Target, Immunity protein 50 from Pedobacter (possibly one domain of it): MTVFTFKDWVLSVDHESTKFTYTAVENGSAEDCNCNDCLNYIQNRNNIFPEQVKNLFNQLGIDYHKESEVWRMYKENDGTHRYSLIFHFKGSFEGTDCLALLNESQTIKLNPITDFFKIGFTNGNDLTYFKDKNDLVQIEIEINIPWVIENTLESEW

Starting antibody Fv, its heavy (HC) and light (LC) chains each numbered sequentially: VH: QVQLVQSGAEVKKPGSSVKVSCKASGYTSQNEFINWVRQAPGQGLEWMGWIRLYRGRPYYNPKFKGRVTITADKSTSTAYMELSSLRSEDTAVYYCARSDSIDPLEYWGQGTTVTVSS VL: DIVMTQSPDSLAVSLGERATINCRSSQSDLDDGNPYGTEWYQQKPGQPPKLLIYKGSKLASGVPDRFSGSGSGTDFTLTISSLQAEDVAVYYCFHVYGRLGTFGGGTKVEIK

The predicted pose of the binder on its target:
């Protein structure tokens, strides 16, 4: 277990187990979906993760190309689209749980990293690649990205 | 055109479970969001939860306290809602509704009447 | 828990007159950057609901322009500028906050 701080969280990770799990995954969820929204995500994916998040994922053993879930939430008034993603790592965390209030107040509490990238941590194993579903931290991400594939394929919602 | 066709009416006893299906048809490969909404006789609409048909986790109205399970089968474009530990107050018409994003609920199924009686 | 409160519970309006339906949310859609806006649904007896308004003010396909939506924050309004006989129905507001939806209690609109 490696322990380090990210923002106000203390993260404990089994880096070797996490990296092994992601190395065994061929494609992220977006490639399996093959819908227009996921194609747009793929075209953006290499350019939208802030450096501090790429560094975090490297410390955790996560391949940022291997999201467990990605979906387009809606189109913003400024023309960008909000997407939701999840990833997992083997370990634990101390700090704010981003989903603690979801079932009671319908609130997801994510911390901004940039004007267009928000992140949070919770205990969860939703759609995880890990075979052993114990001791997983679920990373929740919301990101606003432009529409960059054919305009005729863009949802108006 | 998107069409949502639901399974037929059900009559159930208290304490049992019901599973309602909702098949989306029409020519769409877009990301599909299926919501479940119920309406007891003479009452308003009650949102139950949603799921994305393509590798998605479900979201639930917490008022059901884990009695509802929403699932999806991408290969058949079908969503399912299962309600367990049925009570008489679960007697309602159960609708599915589809959207291209988390909302709005643009397309609706015909409704499935579930009657819970001894 | 987020509550959507509609008023009035029922409304009788003369043909050709304005009908106004209000919806209040217990939580602001502006404070947490909630992007969804209020939606309005029309339901006639024996039918599934029909989308009228989304993102607070946008008309759904095929909806007459006598319907309009307005408001933001916690207070939202559906207006029928000139009530027609076919507008007799129950109207529901709906809002997604975070990832969970909530309907208002409904407003029955009748001809006076």
């Amino acid at each position: 277990m490696t322990v380090f701080t990210f923002k106000d969280w203390v993260l404990s990770v089994d880096h070797e187990s996490t990296k092994f799990t992601y190395t065994a995954v061929e494609n992220g969820s977006a490639e399996d979906c093959n819908c227009n929204d996921c194609l747009n995500y793929i075209q953006n994916r290499n350019n939208i993760f802030p450096e501090q998040v790429k560094n975090l994922f490297n410390q955790l053993g996560i391949d940022y190309h291997k999201e467990s879930e990605v979906w387009r939430m809606y189109k913003e008034n400024d023309g960008t689209h909000r997407y939701s993603l999840i990833f997992h790592f083997k370990g634990s965390f101390e700090g704010t749980d981003c989903l603690a209030l979801l079932n009671e107040s319908q609130t997801i509490k994510l911390n901004p990293i940039t004007d267009f990238f928000k992140i949070g941590f919770t205990n969860g194993n939703d759609l995880t690649y890990f075979k052993d579903k114990n001791d997983l931290v679920q990373i929740e991400i919301e990101i606003n990205i432009p529409w960059v594939i054919e305009n005729t394929l863009e949802s108006e919602w | 055109q998107v069409q949502l066709v639901q399974s037929g009416a059900e009559v159930k006893k208290p304490g049992s479970s019901v599973k309602v299906s909702c098949k989306a048809s029409g020519y769409t490969s877009q990301n599909e969001f299926i919501n479940w909404v119920r309406q007891a006789p003479g009452q308003g609409l009650e949102w139950m939860g949603w799921i994305r048909l393509y590798r998605g986790r479900p979201y639930y109205n917490p008022k059901f306290k884990g009695r509802v399970t929403i699932t999806a089968d991408k290969s058949t474009s079908t969503a399912y809602m299962e309600l367990s530990s049925l009570r008489s107050e679960d007697t309602a018409v159960y609708y599915c509704a589809r959207s291209d994003s988390i909302d709005p609920l643009e397309y609706w199924g015909q409704g499935t009447t579930v009657t819970v009686s001894s | 828990d987020i509550v959507m409160t509609q008023s009035p519970d029922s409304l009788a309006v003369s043909l050709g007159e304005r009908a106004t339906i209000n919806c209040r949310s217990s939580q602001s859609d502006l404070d947490d950057g909630n992007p969804y806006g209020t939606e309005w649904y029309q339901q006639k007896p024996g039918q599934p609901p029909k989308l009228l308004i989304y993102k607070g003010s946008k008309l759904a396909s095929g909806v007459p322009d006598r319907f309009s939506g307005s408001g933001s924050g916690t207070d939202f309004t559906l207006t029928i500028s000139s009530l027609q006989a076919e507008d007799v129905a129950v109207y529901y507001c709906f809002h997604v906050y975070g990832r969970l939806g909530t309907f208002g209690g409904g407003t029955k609109v009748e001809i006076k």

All structures here are modeled, and each statement about binding is a prediction from those models, not a measurement.

What happens when the starting design takes HC R55K, HC R57F, HC S101Y and LC K55H? In CDR-H2, HC Arg57 forms salt bridges with the target's Glu69, Asp126 and Glu140, and HC Arg55 hydrogen-bonds to the backbone of Ser68 and Leu127. (Residues without HC or LC are the target's.)

Result: Predicted binding is much weaker, so the start remains the running best. The pose shifts, and HC Phe57 lies against the acidic patch without pairing with its charges. HC Lys55's new salt bridge to Glu69 apparently cannot compensate.

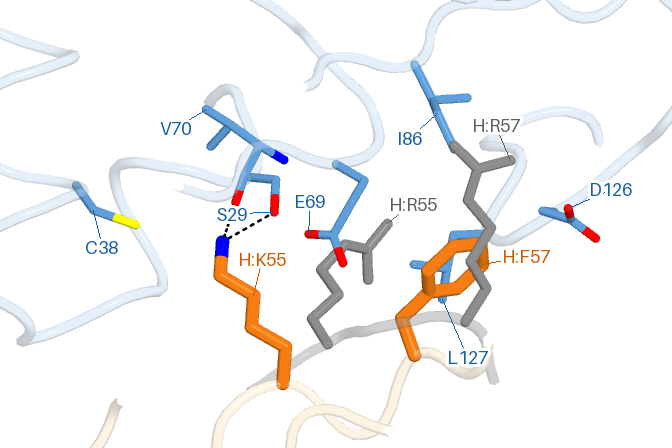
HC R57F and HC R55K near Glu69, Asp126 and Leu127, with old side chains gray, new ones orange and target residues blue. The close-ups each come from a single predicted structure, whose polar contacts are dashed; the text goes by what most predictions agree on, which may be fewer bonds.

How does the start respond to HC Q30Y, HC G56A, HC Y59T and LC Y97L? HC Tyr59 rests on Leu102, while the other sites only graze the target.

Result: The set is expected to hurt. HC Thr59, probably too short, loses Leu102, and none of the new side chains adds a firm contact.

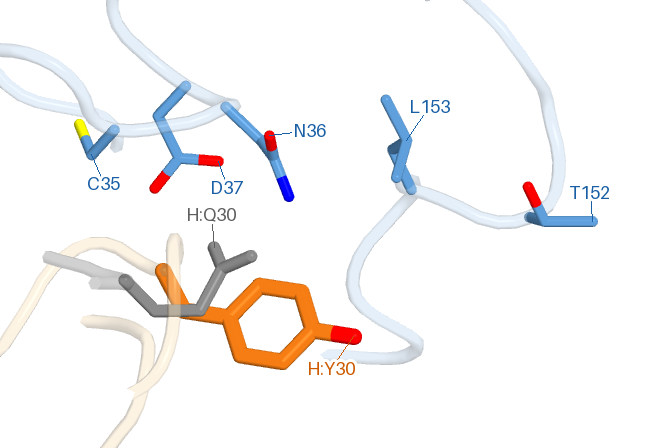
HC Q30Y beside Cys35 and Asn36.

What about HC G56N, HC R57K, HC Y59W and HC S101T? HC Arg57 spans the acidic patch, HC Tyr59 meets Leu102, and HC Ser101 touches Trp157.

Result: These mutations are predicted to weaken binding. HC Trp59 finds Ile108, but HC Lys57 pairs only with Asp126. Lysine keeps the charge yet lacks arginine's broad guanidinium group, which may explain its narrower reach.

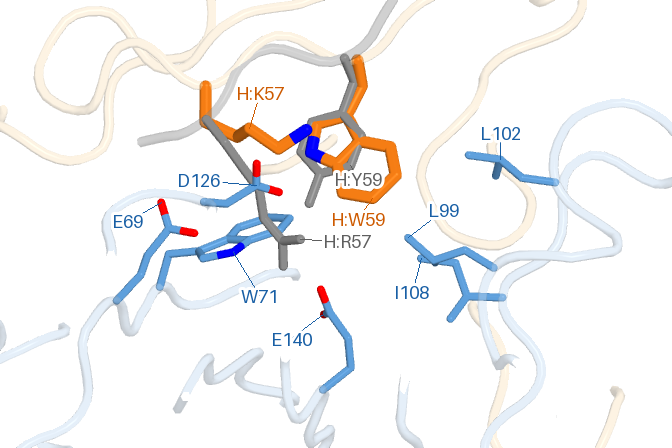
HC R57K and HC Y59W near Asp126, Glu140 and Ile108.

What follows from HC F33L with LC P35F, LC G98A and LC R99L? HC Phe33 lies on Trp71 and LC Pro35 on Tyr74. In CDR-L3, LC Arg99 covers Trp71 and Ile108, hydrogen-bonds to Ser84 and pairs with Glu142.

Result: The combination is computed to be unfavorable. HC Leu33 keeps Trp71, but LC Phe35 leaves Tyr74. LC Leu99 contacts Met73 and Ile108 without any polar bonds, a likely cost.

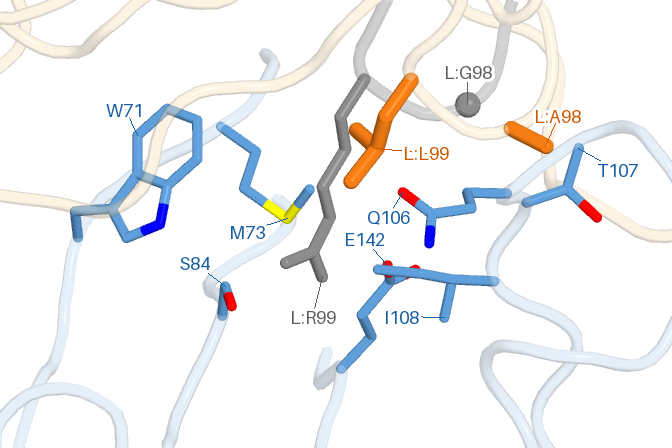
LC R99L and LC G98A near Met73, Ile108 and Glu142.

How does a design with HC R57Y, HC I102L, HC E106D and LC Y97L fare? HC Arg57 holds the acidic patch, while HC Ile102 in CDR-H3 touches Trp71 and makes a backbone hydrogen bond with Met73.

Result: Predicted binding is weaker. HC Leu102 extends its packing to Met73 and Tyr74, but HC Tyr57 rests only on Asp126, perhaps too little return for the lost salt bridges.

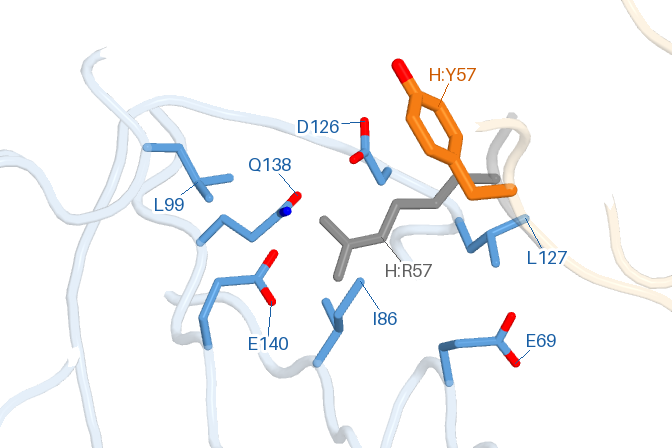
HC R57Y near Glu69, Asp126 and Glu140.

What do HC S29F, HC R55S, LC Y36N and LC Y97L do together? HC Arg55 bonds to the target's backbone, and LC Tyr36 leans on Tyr74.

Result: Predicted binding is essentially unchanged, and the start is kept. HC Ser55 hydrogen-bonds to Glu69, and LC Asn34 picks up Tyr74 as LC Asn36 loosens, so gains may offset losses.

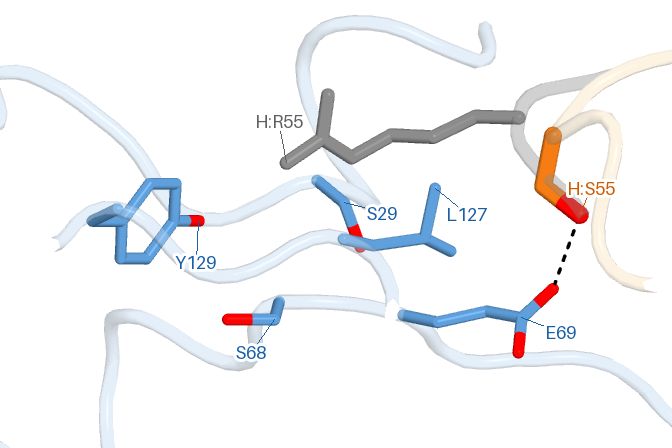
HC R55S near Ser68, Glu69 and Leu127.

What is the effect of HC S101G with LC P35A, LC R99F and LC G101R? HC Ser101 touches Trp157, LC Pro35 touches Tyr74, and LC Arg99 bonds to Ser84 and Glu142.

Result: The design is computed to be unfavorable. LC Phe99 packs against Trp71, Met73 and Ile108 but cannot replace the polar bonds. HC Asp100 also ends up near Asp37, where like charges may repel.

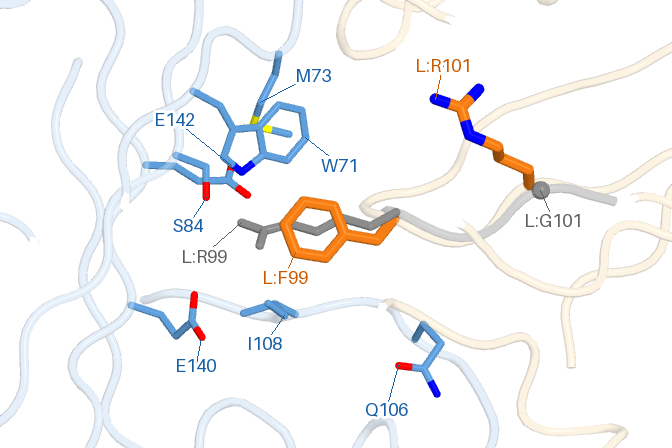
LC R99F and LC G101R near Trp71, Ser84 and Glu142.

How do HC S29Y, HC R55Y, HC R57N and LC P35V compare with the start? HC Ser29 brushes Cys35, while the arginines at HC 55 and 57 engage Leu127 and the acidic patch.

Result: They are expected to hurt badly. HC Tyr29 gains a hydrogen bond to Asp37, but HC Tyr55 moves onto Cys33, and HC Asn57 offers a hydrogen bond to Glu69 in place of salt bridges. Disruption of CDR-H2 is a plausible cause.

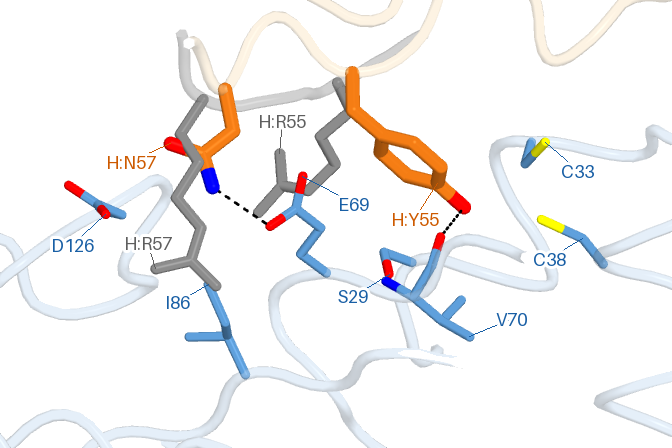
HC R57N and HC R55Y near Cys33, Glu69 and Asp126.

What comes of HC N31I, HC D100L, LC Y54E and LC G101S? LC Tyr54, a framework residue, sits on Trp157, and the others make only glancing contact.

Result: The mutations are predicted to be roughly neutral and are not kept. LC Glu54 loses Trp157, while HC Ile31 gains Cys35 and HC Tyr59 gains Trp71, possibly an even trade.

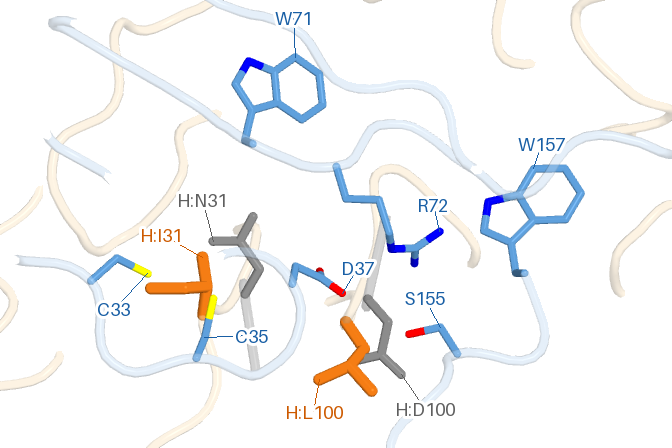
HC N31I and HC D100L near Cys35, Arg72 and Trp157.

And HC Q30L, HC Y54I, HC R55T and HC E106I? HC Tyr54 lies against Cys33, and HC Arg55 reaches Ser68 and Leu127.

Result: Binding is predicted to weaken. HC Thr55 hydrogen-bonds to Glu69 and HC Ile106 gains Trp157, but HC Ile54 nearly loses Cys33. A ring may fit there better, though the contacts do not settle it.

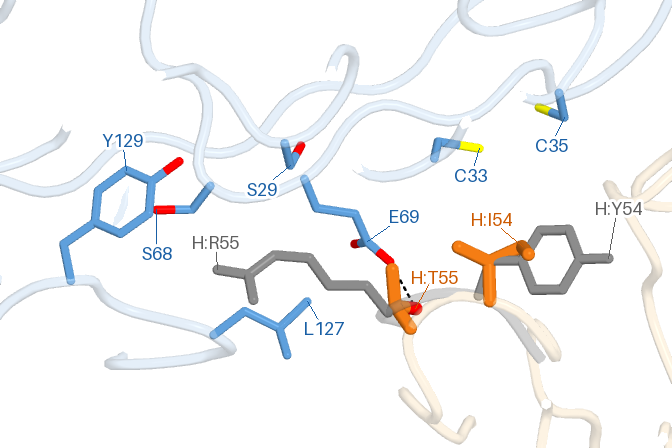
HC R55T and HC Y54I near Cys33, Glu69 and Leu127.

What happens with HC Y54F, HC R55S, HC D100V and HC I102L? The old residues meet Cys33, Ser68 and Leu127, the edge of Trp157, and Trp71, respectively.

Result: Predicted binding is stronger, and all four mutations enter the new running best. HC Phe54 covers Asp32 and Cys33, HC Ser55 bonds to Glu69, HC Val100 meets Trp157, and HC Leu102 spans Trp71, Met73 and Tyr74. Wider packing with HC Arg57's salt bridges intact probably helps, but no mutation can be credited alone.

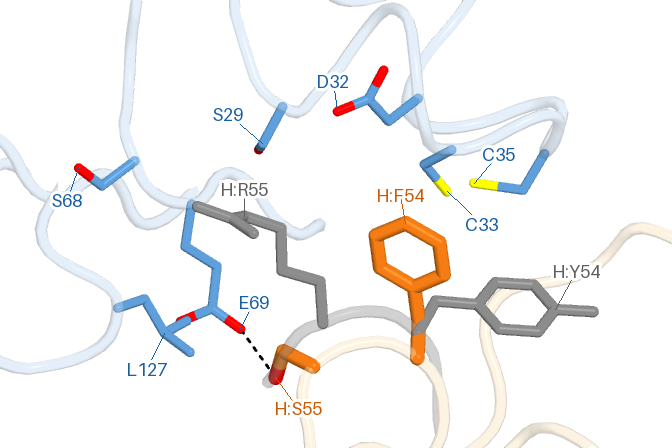
HC R55S and HC Y54F near Asp32, Cys33 and Glu69.

How does this running best take HC V100P, HC L102R, LC N34L and LC Y97T? HC Leu102 lies along Trp71, Met73 and Tyr74, and LC Asn34 now contacts Tyr74.

Result: The set is computed to be strongly unfavorable. HC Arg102 keeps the backbone bond but stops packing on Trp71 and Met73, and LC Leu34 loses contact. A charge probably suits this nonpolar surface poorly.

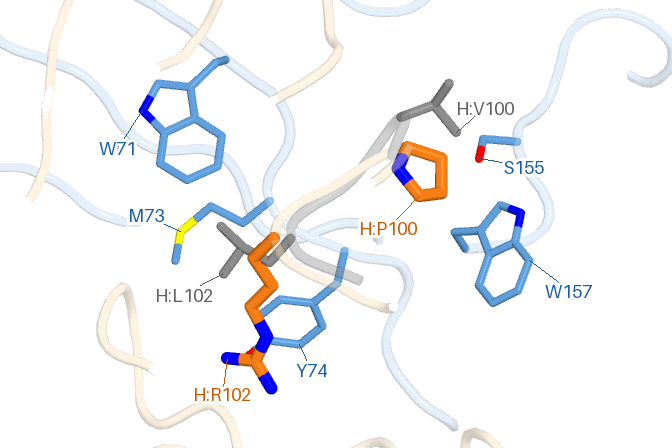
HC L102R and HC V100P near Trp71, Met73 and Trp157.

What about HC R57Y, HC S101G, LC P35T and LC G56A on the same background? HC Arg57 still pairs with the acidic patch, HC Ser101 grazes the target, and LC Pro35 touches Tyr74.

Result: This design is predicted to strengthen binding and becomes the running best. HC Tyr57 spreads over Glu69, Trp71, Ile86, Asp126 and Leu127. HC Asp103 gains bonds to Arg72 and Ser155, and HC Asn31 to Asp37. Both HC R57Y and HC S101G appeared in earlier designs predicted to bind more weakly, so context seems to matter: HC Ser55 may leave room for the ring, and glycine may let CDR-H3 resettle.

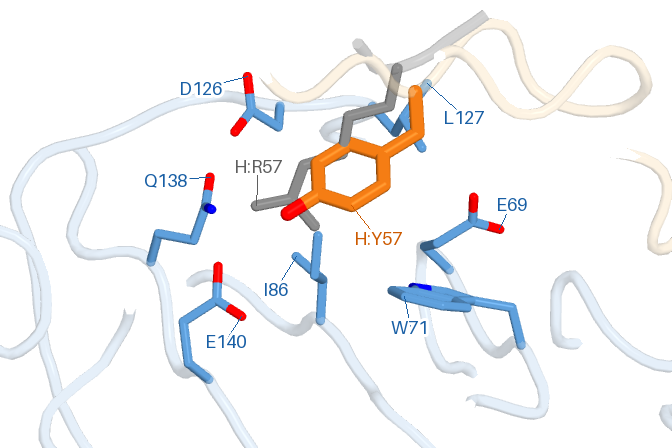
HC R57Y near Glu69, Trp71, Ile86 and Asp126.

What do HC D103W, LC Y36I, LC Y97N and LC R99T do to the new running best? HC Asp103 pairs with Arg72, and LC Arg99 now pairs with both Glu140 and Glu142.

Result: Predicted binding is far weaker. HC Trp103 rests on Tyr74, and LC Thr99 keeps only Trp71. Losing the charge pairs of both CDR3 loops is the likely reason.

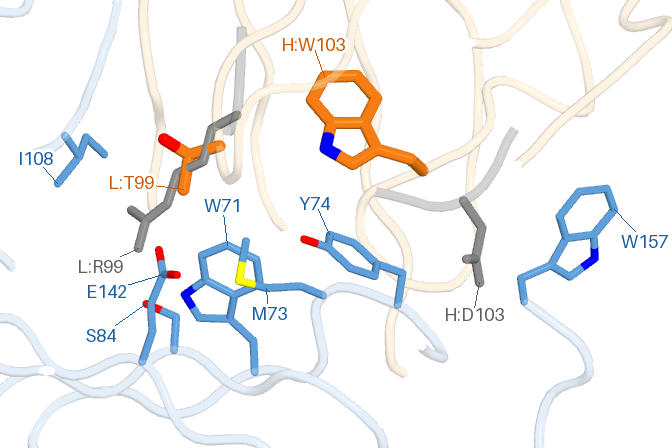
LC R99T and HC D103W near Trp71, Tyr74 and Glu142.

How do HC R52S, HC Y57W, LC N34Y and LC G98D fare? HC Arg52 pairs with Glu69, bonds to Val70's backbone and lies on Trp71, which HC Tyr57 also touches.

Result: They are expected to hurt. HC Ser52 makes no lasting contact, and HC Trp57 bonds to Asp126 but leaves Glu69, Trp71 and Ile86. The loop's hold on this strand probably suffers.

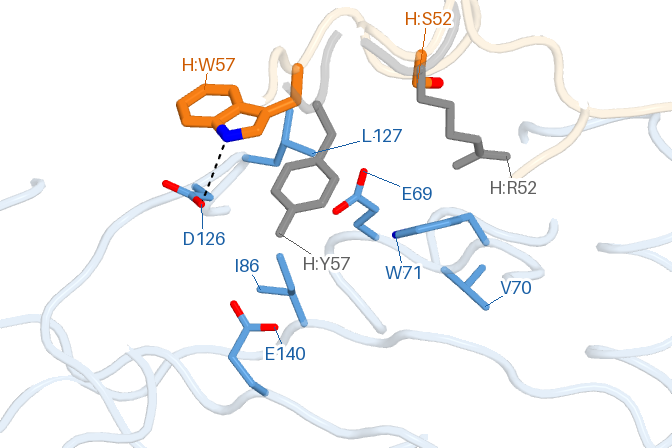
HC Y57W and HC R52S near Glu69, Trp71 and Asp126.

What follows from HC N31Y, HC D103V, LC D32W and LC Y97E? HC Asn31 bonds to Asp37, HC Asp103 pairs with Arg72, and LC Asp32 pairs with Arg82 and Lys118.

Result: The mutations are predicted to weaken binding. HC Tyr31 finds Cys33 and Cys35, HC Val103 finds Tyr74, and LC Trp32 finds Phe116, Lys118 and Asn144. This packing seems a poor exchange for matched polar partners.

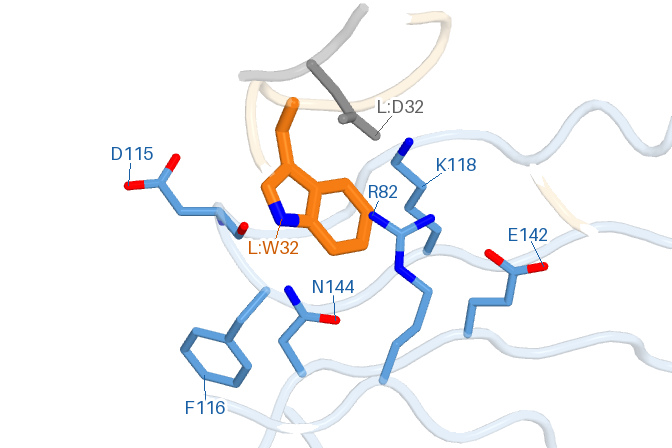
LC D32W near Arg82, Phe116 and Lys118.

What is the effect of HC S55R, HC Y57D, HC L102Q and LC D32T? HC Ser55 and HC Tyr57 engage Glu69, HC Leu102 covers Trp71, and LC Asp32 pairs with Arg82 and Lys118.

Result: The design is computed to be highly unfavorable, and its placement is too uncertain to read contacts. Aspartate facing an acidic patch could be repelled, but that is conjecture.

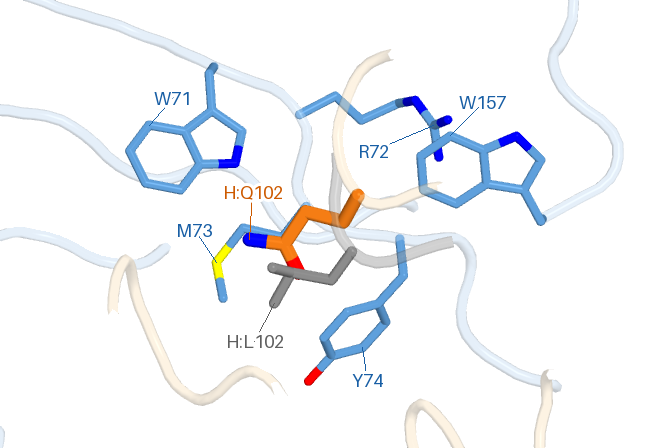
HC L102Q near Trp71, Met73 and Tyr74.

The overall best carries HC Y54F, R55S, R57Y, D100V, S101G and I102L with LC P35T and G56A. Its modeled interface is confident, and its predicted binding is stronger than the start's.

Final design: VH: QVQLVQSGAEVKKPGSSVKVSCKASGYTSQNEFINWVRQAPGQGLEWMGWIRLFSGYPYYNPKFKGRVTITADKSTSTAYMELSSLRSEDTAVYYCARSVGLDPLEYWGQGTTVTVSS VL: DIVMTQSPDSLAVSLGERATINCRSSQSDLDDGNTYGTEWYQQKPGQPPKLLIYKASKLASGVPDRFSGSGSGTDFTLTISSLQAEDVAVYYCFHVYGRLGTFGGGTKVEIK

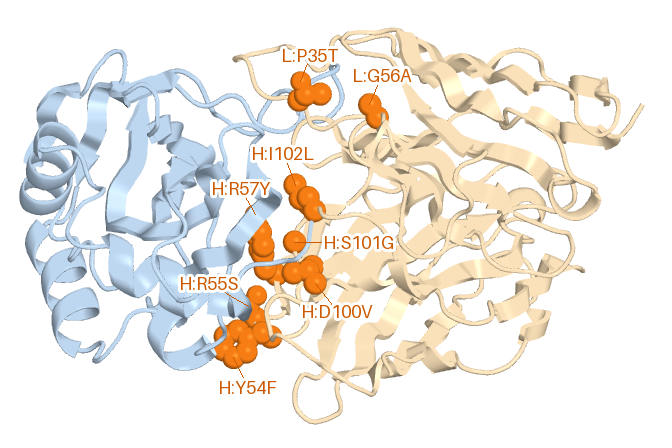
The whole final complex, with the target pale blue, the binder pale orange and side chains that differ from the start as orange spheres.

What does this target want from a binder? The predictions, all drawn from grouped mutations, favor aromatic and aliphatic cover for Trp71, Met73 and Tyr74, supplied by HC Phe33, HC Trp50, HC Leu102 and LC Tyr36. Trp157 takes further packing from HC Pro104, LC Leu51 and LC Tyr54.

Around that core they favor matched charges: HC Arg52 for Glu69, LC Arg99 for Glu140 and Glu142, HC Asp103 for Arg72, and LC Asp32 for Arg82 and Lys118. In CDR-H2 they favor a ring at 54, serine at 55, and either arginine or, in the right surroundings, tyrosine at 57. They disfavor trading those charge pairs for hydrophobic bulk, putting a charged or polar side chain at HC 102, or shortening HC 52 or HC 57.